A phenylalanine on one strand of the target, a fungal glutaredoxin domain-containing protein, lay beside a helical methionine where a nanobody's CDR3 loop met the surface. Every structure and outcome here was computed, and no binding was measured.

Target: MGSSLSTPKNDPQVEAHIQRLVAENPVIAFTKVTCPYCASTKLILKQKRVQHVCIDVDITSGGSALHHTLKQMTGQRTVPCIFINGQRIGGNSELRALKKSGELDKMLESVPRTADHVG

Starting nanobody: QVQLVESGGGLVQAGGSLKVSCAASGRTISNFLLAWFRQAPGKEREFVSGINDKGSTYYADSVKGRFTISRDNTKNTVSLQMDSLKPEDTAVYYCAAALSIFVTNFDAESFLYWGQGTQVTVSS

Structure prediction before any mutation:
């Protein structure tokens, strides 16, 4: 009921944009350049050598509105906010736990590798 | 880029059965809320049936007991088995998808991806 209903602060276009970003990028993290936990997340994803997108909401045009809307849609106030295959993983600590357990590699099996794209 | 393509529409006599299917490409749909909507001439698009990422199914009152939705995540498809068809079921049937993490209702405006539709015509 909650986050998908229009409110004065939730622009439907921003909500659709976030949904599109998550749906079309098998690995995506919403991050800030000023956040040490985001740096850790970026390193983990780079070391897995999978295609991924990191959107730095503190420097991206429209990033403040995007982050505000993301918080409303997810209930997560903090960065990084990480999605894999359309599921919210949470933040850096959750990503690290998945890596440690081996579950991260299983989740990433279907994700294209970075070595396959020279674009 | 998720693309949805419906198939299986056609002409069927009242009381008959028809199965429409929707194939997705571009991404696996295992984490998607999937739905069928329909639109008859001169009417607004309406919800028919949905199935969430956990397999829970939902039906409009007008089709409950007659239609069965199913999904096959390995084939990246969602299907709608339509039994005991009536002339009022005549419509273009649309497959739609939204991320289940973000969308929990069947308001058409909340669905991100839509197919082109397939015509189902039920003759008396």
């Amino acid at each position: 009921m909650g986050s998908s209903l229009s409110t004065p602060k939730n622009d439907p276009q921003v909500e659709a944009h976030i949904q599109r970003l998550v749906a079309e990028n098998p690995v995506i993290a919403f991050t800030k350049v000023t956040c040490p936990y985001c740096a850790s997340t970026k390193l983990i994803l780079k070391q897995k050598r999978v295609q991924h997108v990191c959107i730095d909401v503190d420097i991206t045009s429209g990033g403040s509105a995007l982050h505000h809307t993301l918080k409303q849609m997810t209930g997560q106030r903090t960065v990084p906010c990480i999605f894999i295959n359309g599921q919210r993983i949470g933040g850096n600590s959750e990503l690290r736990a998945l890596k440690k357990s081996g579950e991260l590699d299983k989740m990433l099996e279907s994700v294209p590798r970075t070595a396959d794209h020279v674009g | 880029q998720v693309q949805l393509v419906e198939s299986g529409g056609g002409l069927v006599q009242a009381g008959g059965s028809l199965k429409v299917s929707c194939a997705a490409s571009g991404r696996t749909i295992s984490n998607f809320l999937l739905a069928w909507f329909r639109q008859a001439p001169g009417k607004e698009r309406e919800f028919v049936s949905g199935i969430n990422d956990k397999g829970s199914t939902y039906y409009a009152d007008s089709v409950k007991g007659r239609f069965t939705i199913s999904r096959d995540n390995t084939k990246n498809t969602v299907s709608l088995q339509m039994d005991s068809l009536k002339p009022e079921d005549t419509a273009v049937y649309y497959c739609a998808a939204a991320l289940s993490i973000f969308v929990t209702n069947f308001d058409a405006e909340s669905f991100l991806y839509w197919g082109q539709g397939t015509q189902v015509t039920v003759s008396s």

Numbering ran sequentially along each chain, not by an antibody scheme. All mutations were in the binder, and each trial was compared with the incumbent, the best design so far.

## Trial 1

N31L and L99H changed two loops. In CDR1, N31 had hydrogen-bonded to target Q87 and the N85 backbone; in CDR3, L99 had rested against target Q19, V22 and A23. The variant ranked far lower and could not be placed reliably. Leucine cannot make asparagine's side-chain hydrogen bonds, and histidine may have suited the nonpolar patch poorly.

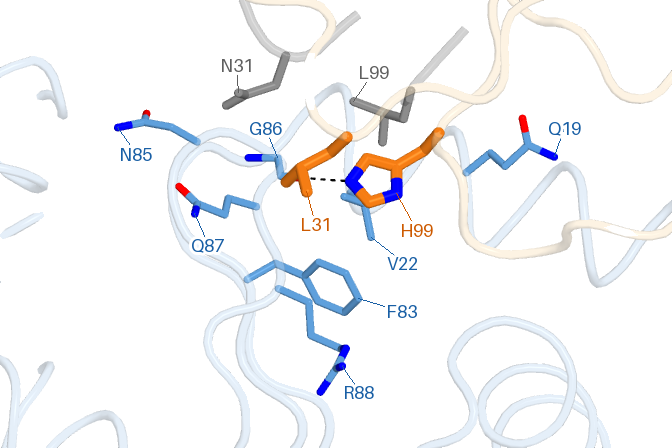
N31L and L99H near target Q19, V22, N85 and Q87, with old side chains gray, new ones orange and target residues blue. Here and below, any dashes link polar atoms that lie close in one sampled model; the description keeps to bonds found in a majority of the models.

## Trial 2

R27Y and L33F both fell in CDR1. R27 had touched target P26 and hydrogen-bonded to the E24 backbone, while L33 had no steady contact. The pair was expected to enhance affinity and became the incumbent. Y27 kept the bond and lay against target A23, E24 and P26. That broader contact may have helped, as might F33, acting from within the binder.

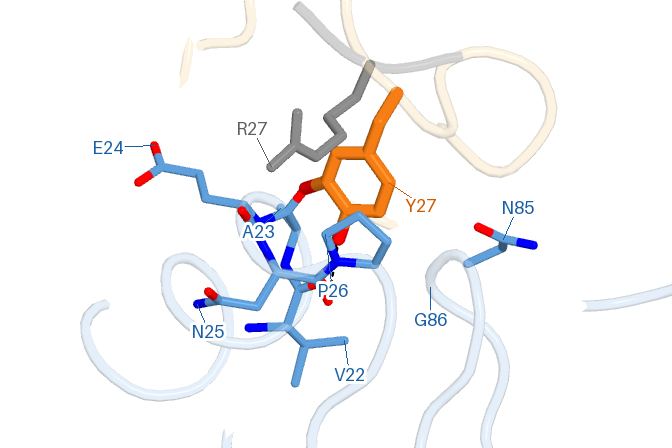
R27Y beside target A23, E24 and P26.

## Trial 3

Y27R restored the arginine, giving up the tyrosine's contacts, and F102L shrank a CDR3 residue lying against target Q19, V22, M73 and F83. The design scored above the incumbent and replaced it, retaining F33. L102 kept those partners, and R27 bonded to the target's A23 backbone. Binder I101, T104 and E109 gained contacts with target R88, M73 and P12, respectively, while N31 lost Q87. Leucine perhaps let CDR3 settle differently, though neither mutation was tested alone.

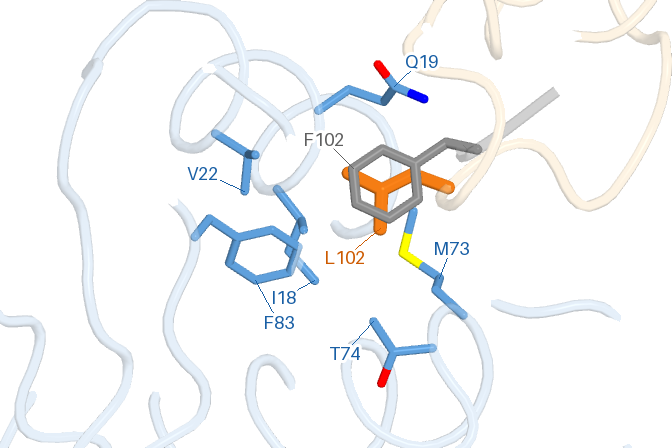
F102L among target Q19, V22, M73 and F83.

## Trial 4

L99F enlarged a residue touching target V22, A23 and G86, and S110N replaced a serine that grazed E15 and Q19. The predicted effect was strongly negative. F99 kept leucine's partners and N110 made only glancing contacts, but binder R27 lost its bond to A23 and I101 left target F83. The ring may have displaced its neighbours.

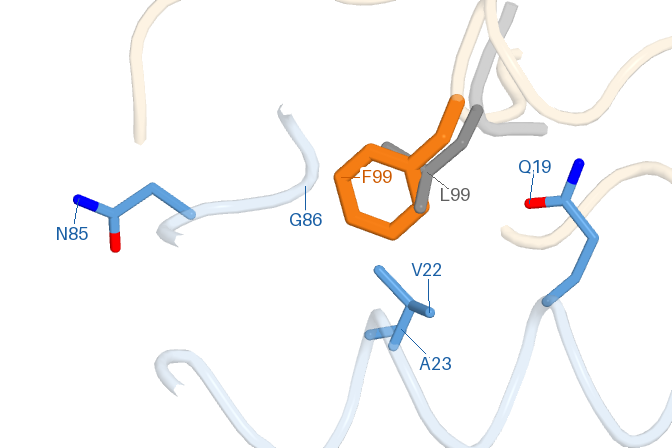
L99F near target Q19, V22, A23 and G86.

## Trial 5

L99F was paired with S110G, altering the same contacts with target V22, A23 and G86 and with E15 and Q19. The variant ranked lower. The pose shifted, binder R27 moved its bond to the target's N85 backbone, and I101 again left F83. Alongside F99, glycine cost less than asparagine had, and the repeated losses cast suspicion on the ring.

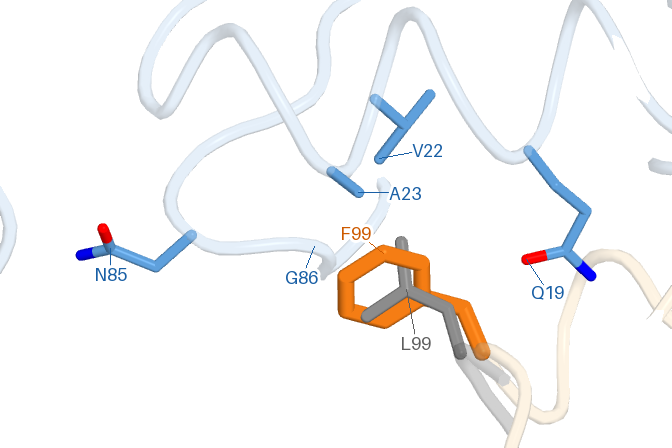
L99F beside target V22, A23, N85 and G86.

## Trial 6

L102W enlarged the leucine against target Q19, V22, M73 and F83, and L112Y replaced one resting on target R20. The design was predicted to bind far worse, with no trustworthy placement. Either aromatic might have been too bulky.

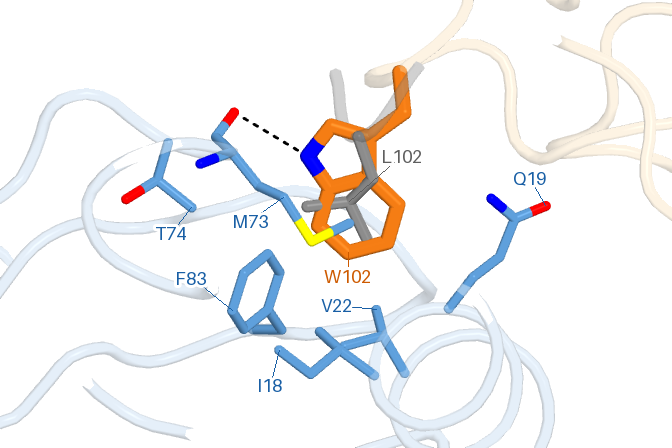
L102W among target Q19, V22, M73 and F83.

## Trial 7

L99R put a charge beside target V22, A23 and G86, while L102F restored the ring facing M73 and F83. The pair scored far below the incumbent, and its position on the target was uncertain. Earlier designs had accommodated F102, so arginine on a nonpolar patch seemed the likelier cause.

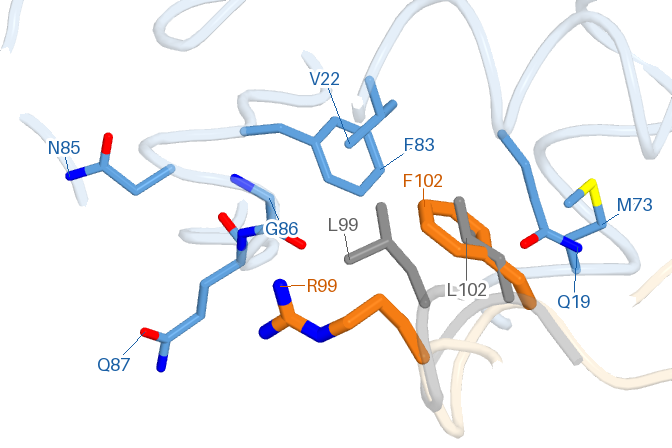
L99R and L102F near target V22, M73, F83 and G86.

## Trial 8

I101W replaced an isoleucine touching target F83, Q87 and R88, and S110Y enlarged the serine near E15 and Q19. They were expected to reduce affinity sharply. W101 reached target M73, T74 and F83 and bonded to the G86 backbone, while Y110's backbone bonded to Q19. However, binder L102 lost V22, T104 lost M73 and E109 lost P12, suggesting that the added bulk had unseated CDR3.

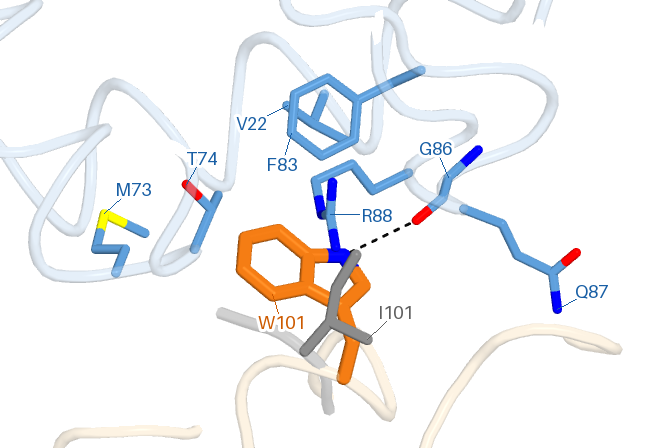
I101W near target M73, T74, F83 and G86.

## Trial 9

L99M and L102V changed the two leucines flanking target V22, which also touched A23 and F83, respectively. The variant ranked far lower, without a dependable pose. Both replacements were hydrophobic, so shape probably mattered: methionine is more flexible than leucine, and valine is shorter.

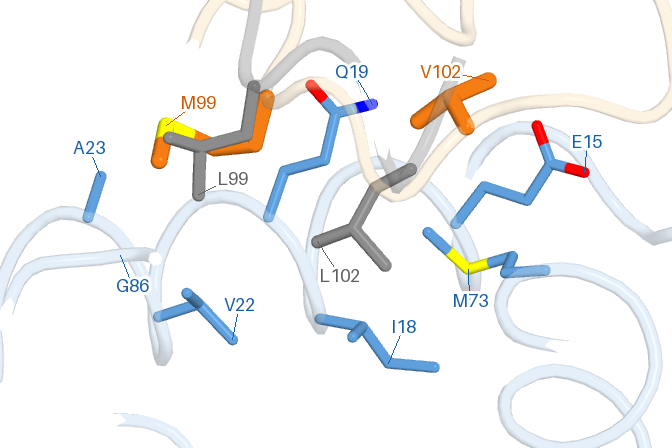
L99M and L102V around target Q19, V22, A23 and M73.

## Trial 10

L102F altered the contact with target Q19, V22, M73 and F83, and F106L changed a residue with no steady partner. The predicted effect was heavily negative. F102 kept the same partners, but the contacts with target R88, M73 and P12 gained in trial 3 disappeared. This supported a preference for leucine at 102, although F106L might also have disturbed the loop.

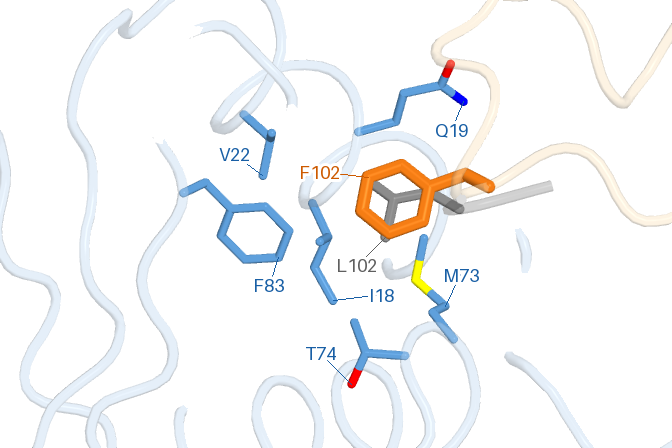
L102F among target Q19, V22, M73 and F83.

## Trial 11

N31Q lengthened the residue bonded to the target's N85 backbone, and V103N made polar a valine that brushed Q19. The design scored far below the incumbent and yielded no reliable complex. Glutamine may have overreached, or V103 may have been supporting CDR3.

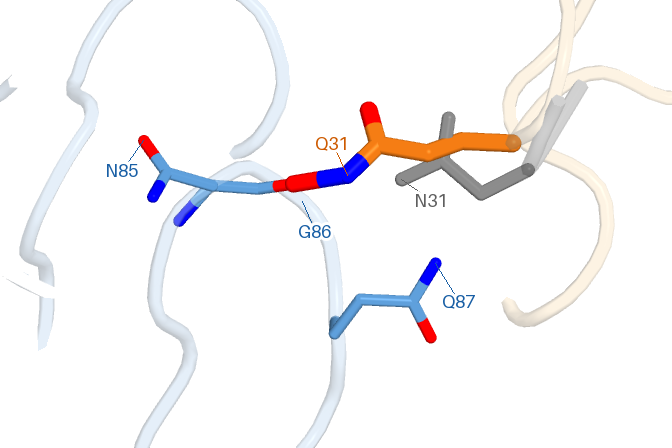
N31Q near target N85, G86 and Q87.

## Trial 12

T28S trimmed a CDR1 residue with no steady contact, and I101D put an acid in place of the isoleucine on target F83, Q87 and R88. The pair was predicted to bind better and became the incumbent. D101 hydrogen-bonded to the R88 backbone, and binder L102 gained target I18, while Y113 lost A23. A short polar group plausibly suited this strand's exposed backbone, though S28 could have contributed indirectly.

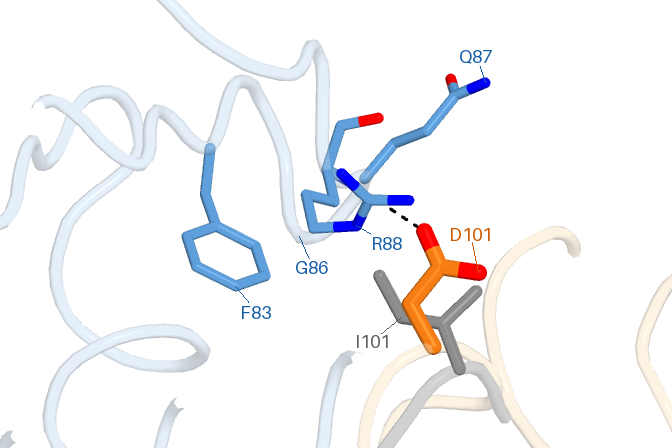
I101D beside target F83, Q87 and R88.

## Trial 13

A98L and N105G replaced CDR3 residues that had only skimmed target Q19 and E15, respectively. The variant ranked far lower. L98 pressed against Q19, and G105 grazed target S3. These contacts did not explain the drop.

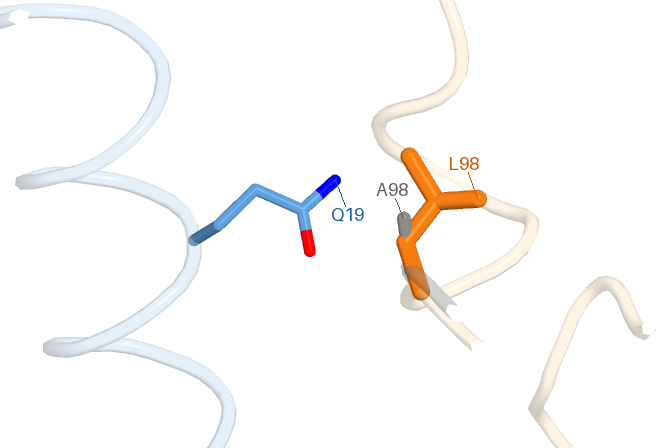
A98L next to target Q19.

## Trial 14

F106Y added a hydroxyl to a residue without steady contacts, and E109D shortened the acid touching target P12. The predicted effect was negative. D109 still met P12 and Y106 gained no partner, leaving the cause unclear.

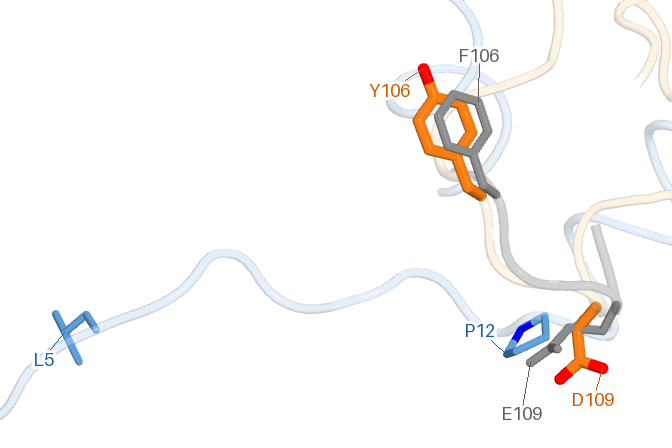
E109D and F106Y with target L5 and P12.

## Trial 15

L99F and L112F put rings where leucines had touched target V22, A23 and G86, and target R20. The design scored far below the incumbent, and its pose was unresolved. This fitted the earlier suspicion of crowding at 99, without clearing F112.

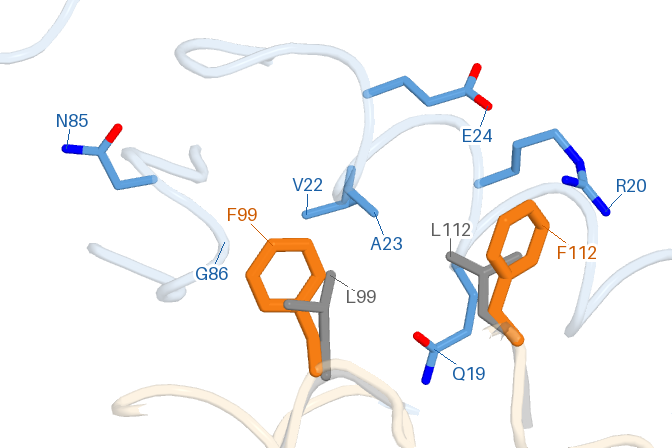
L99F and L112F, overlaid on the incumbent's pose, near target R20, V22, A23 and G86.

## Trial 16

D101G removed the side chain bonded to the target's R88 backbone, and L112F enlarged the residue on R20. They were expected to reduce affinity greatly. G101 merely brushed target M73, F112 stayed on R20, and binder L102 lost I18. The missing hydrogen bond and a looser loop were plausible causes.

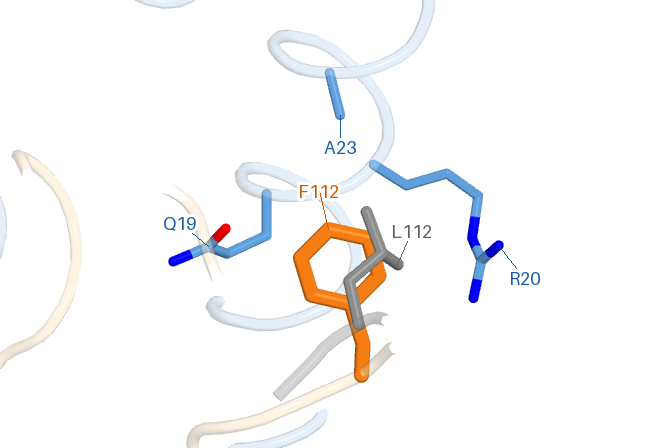
L112F near target Q19, R20 and A23.

## What the predictions favored

The best design came from trial 12 and carried T28S, L33F, I101D and F102L. It ranked far above the start, with moderate confidence in its predicted interface.

Final nanobody: QVQLVESGGGLVQAGGSLKVSCAASGRSISNFFLAWFRQAPGKEREFVSGINDKGSTYYADSVKGRFTISRDNTKNTVSLQMDSLKPEDTAVYYCAAALSDLVTNFDAESFLYWGQGTQVTVSS

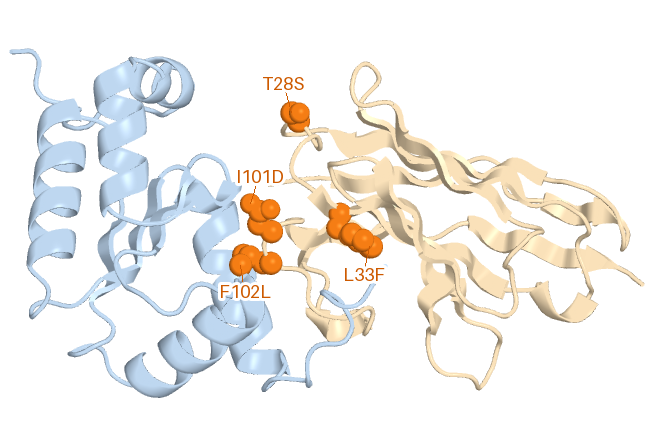
The final complex, with the target pale blue, the binder pale orange and the side chains that differ from the start as orange spheres.

The predictions favored two binder leucines at the centre: L102 against target I18, Q19, V22, M73 and F83, and L99 against V22, A23 and G86, its backbone bonded to Q19. Around them, polar side chains met the target's backbone: binder R27 at A23, N31 at N85 and D101 at R88. Binder T104 bonded to target E15 and touched M73, while E109 on P12 and L112 on R20 completed the edge.

Because mutations came in pairs, individual preferences remained inferences. The predictions argued against replacing L99 or N31, against aromatics at 112, against moving away from leucine at 102, and against tryptophan or glycine at 101. They favored moderate, well-fitted side chains over bulk that added contacts of its own while disturbing the rest of CDR3.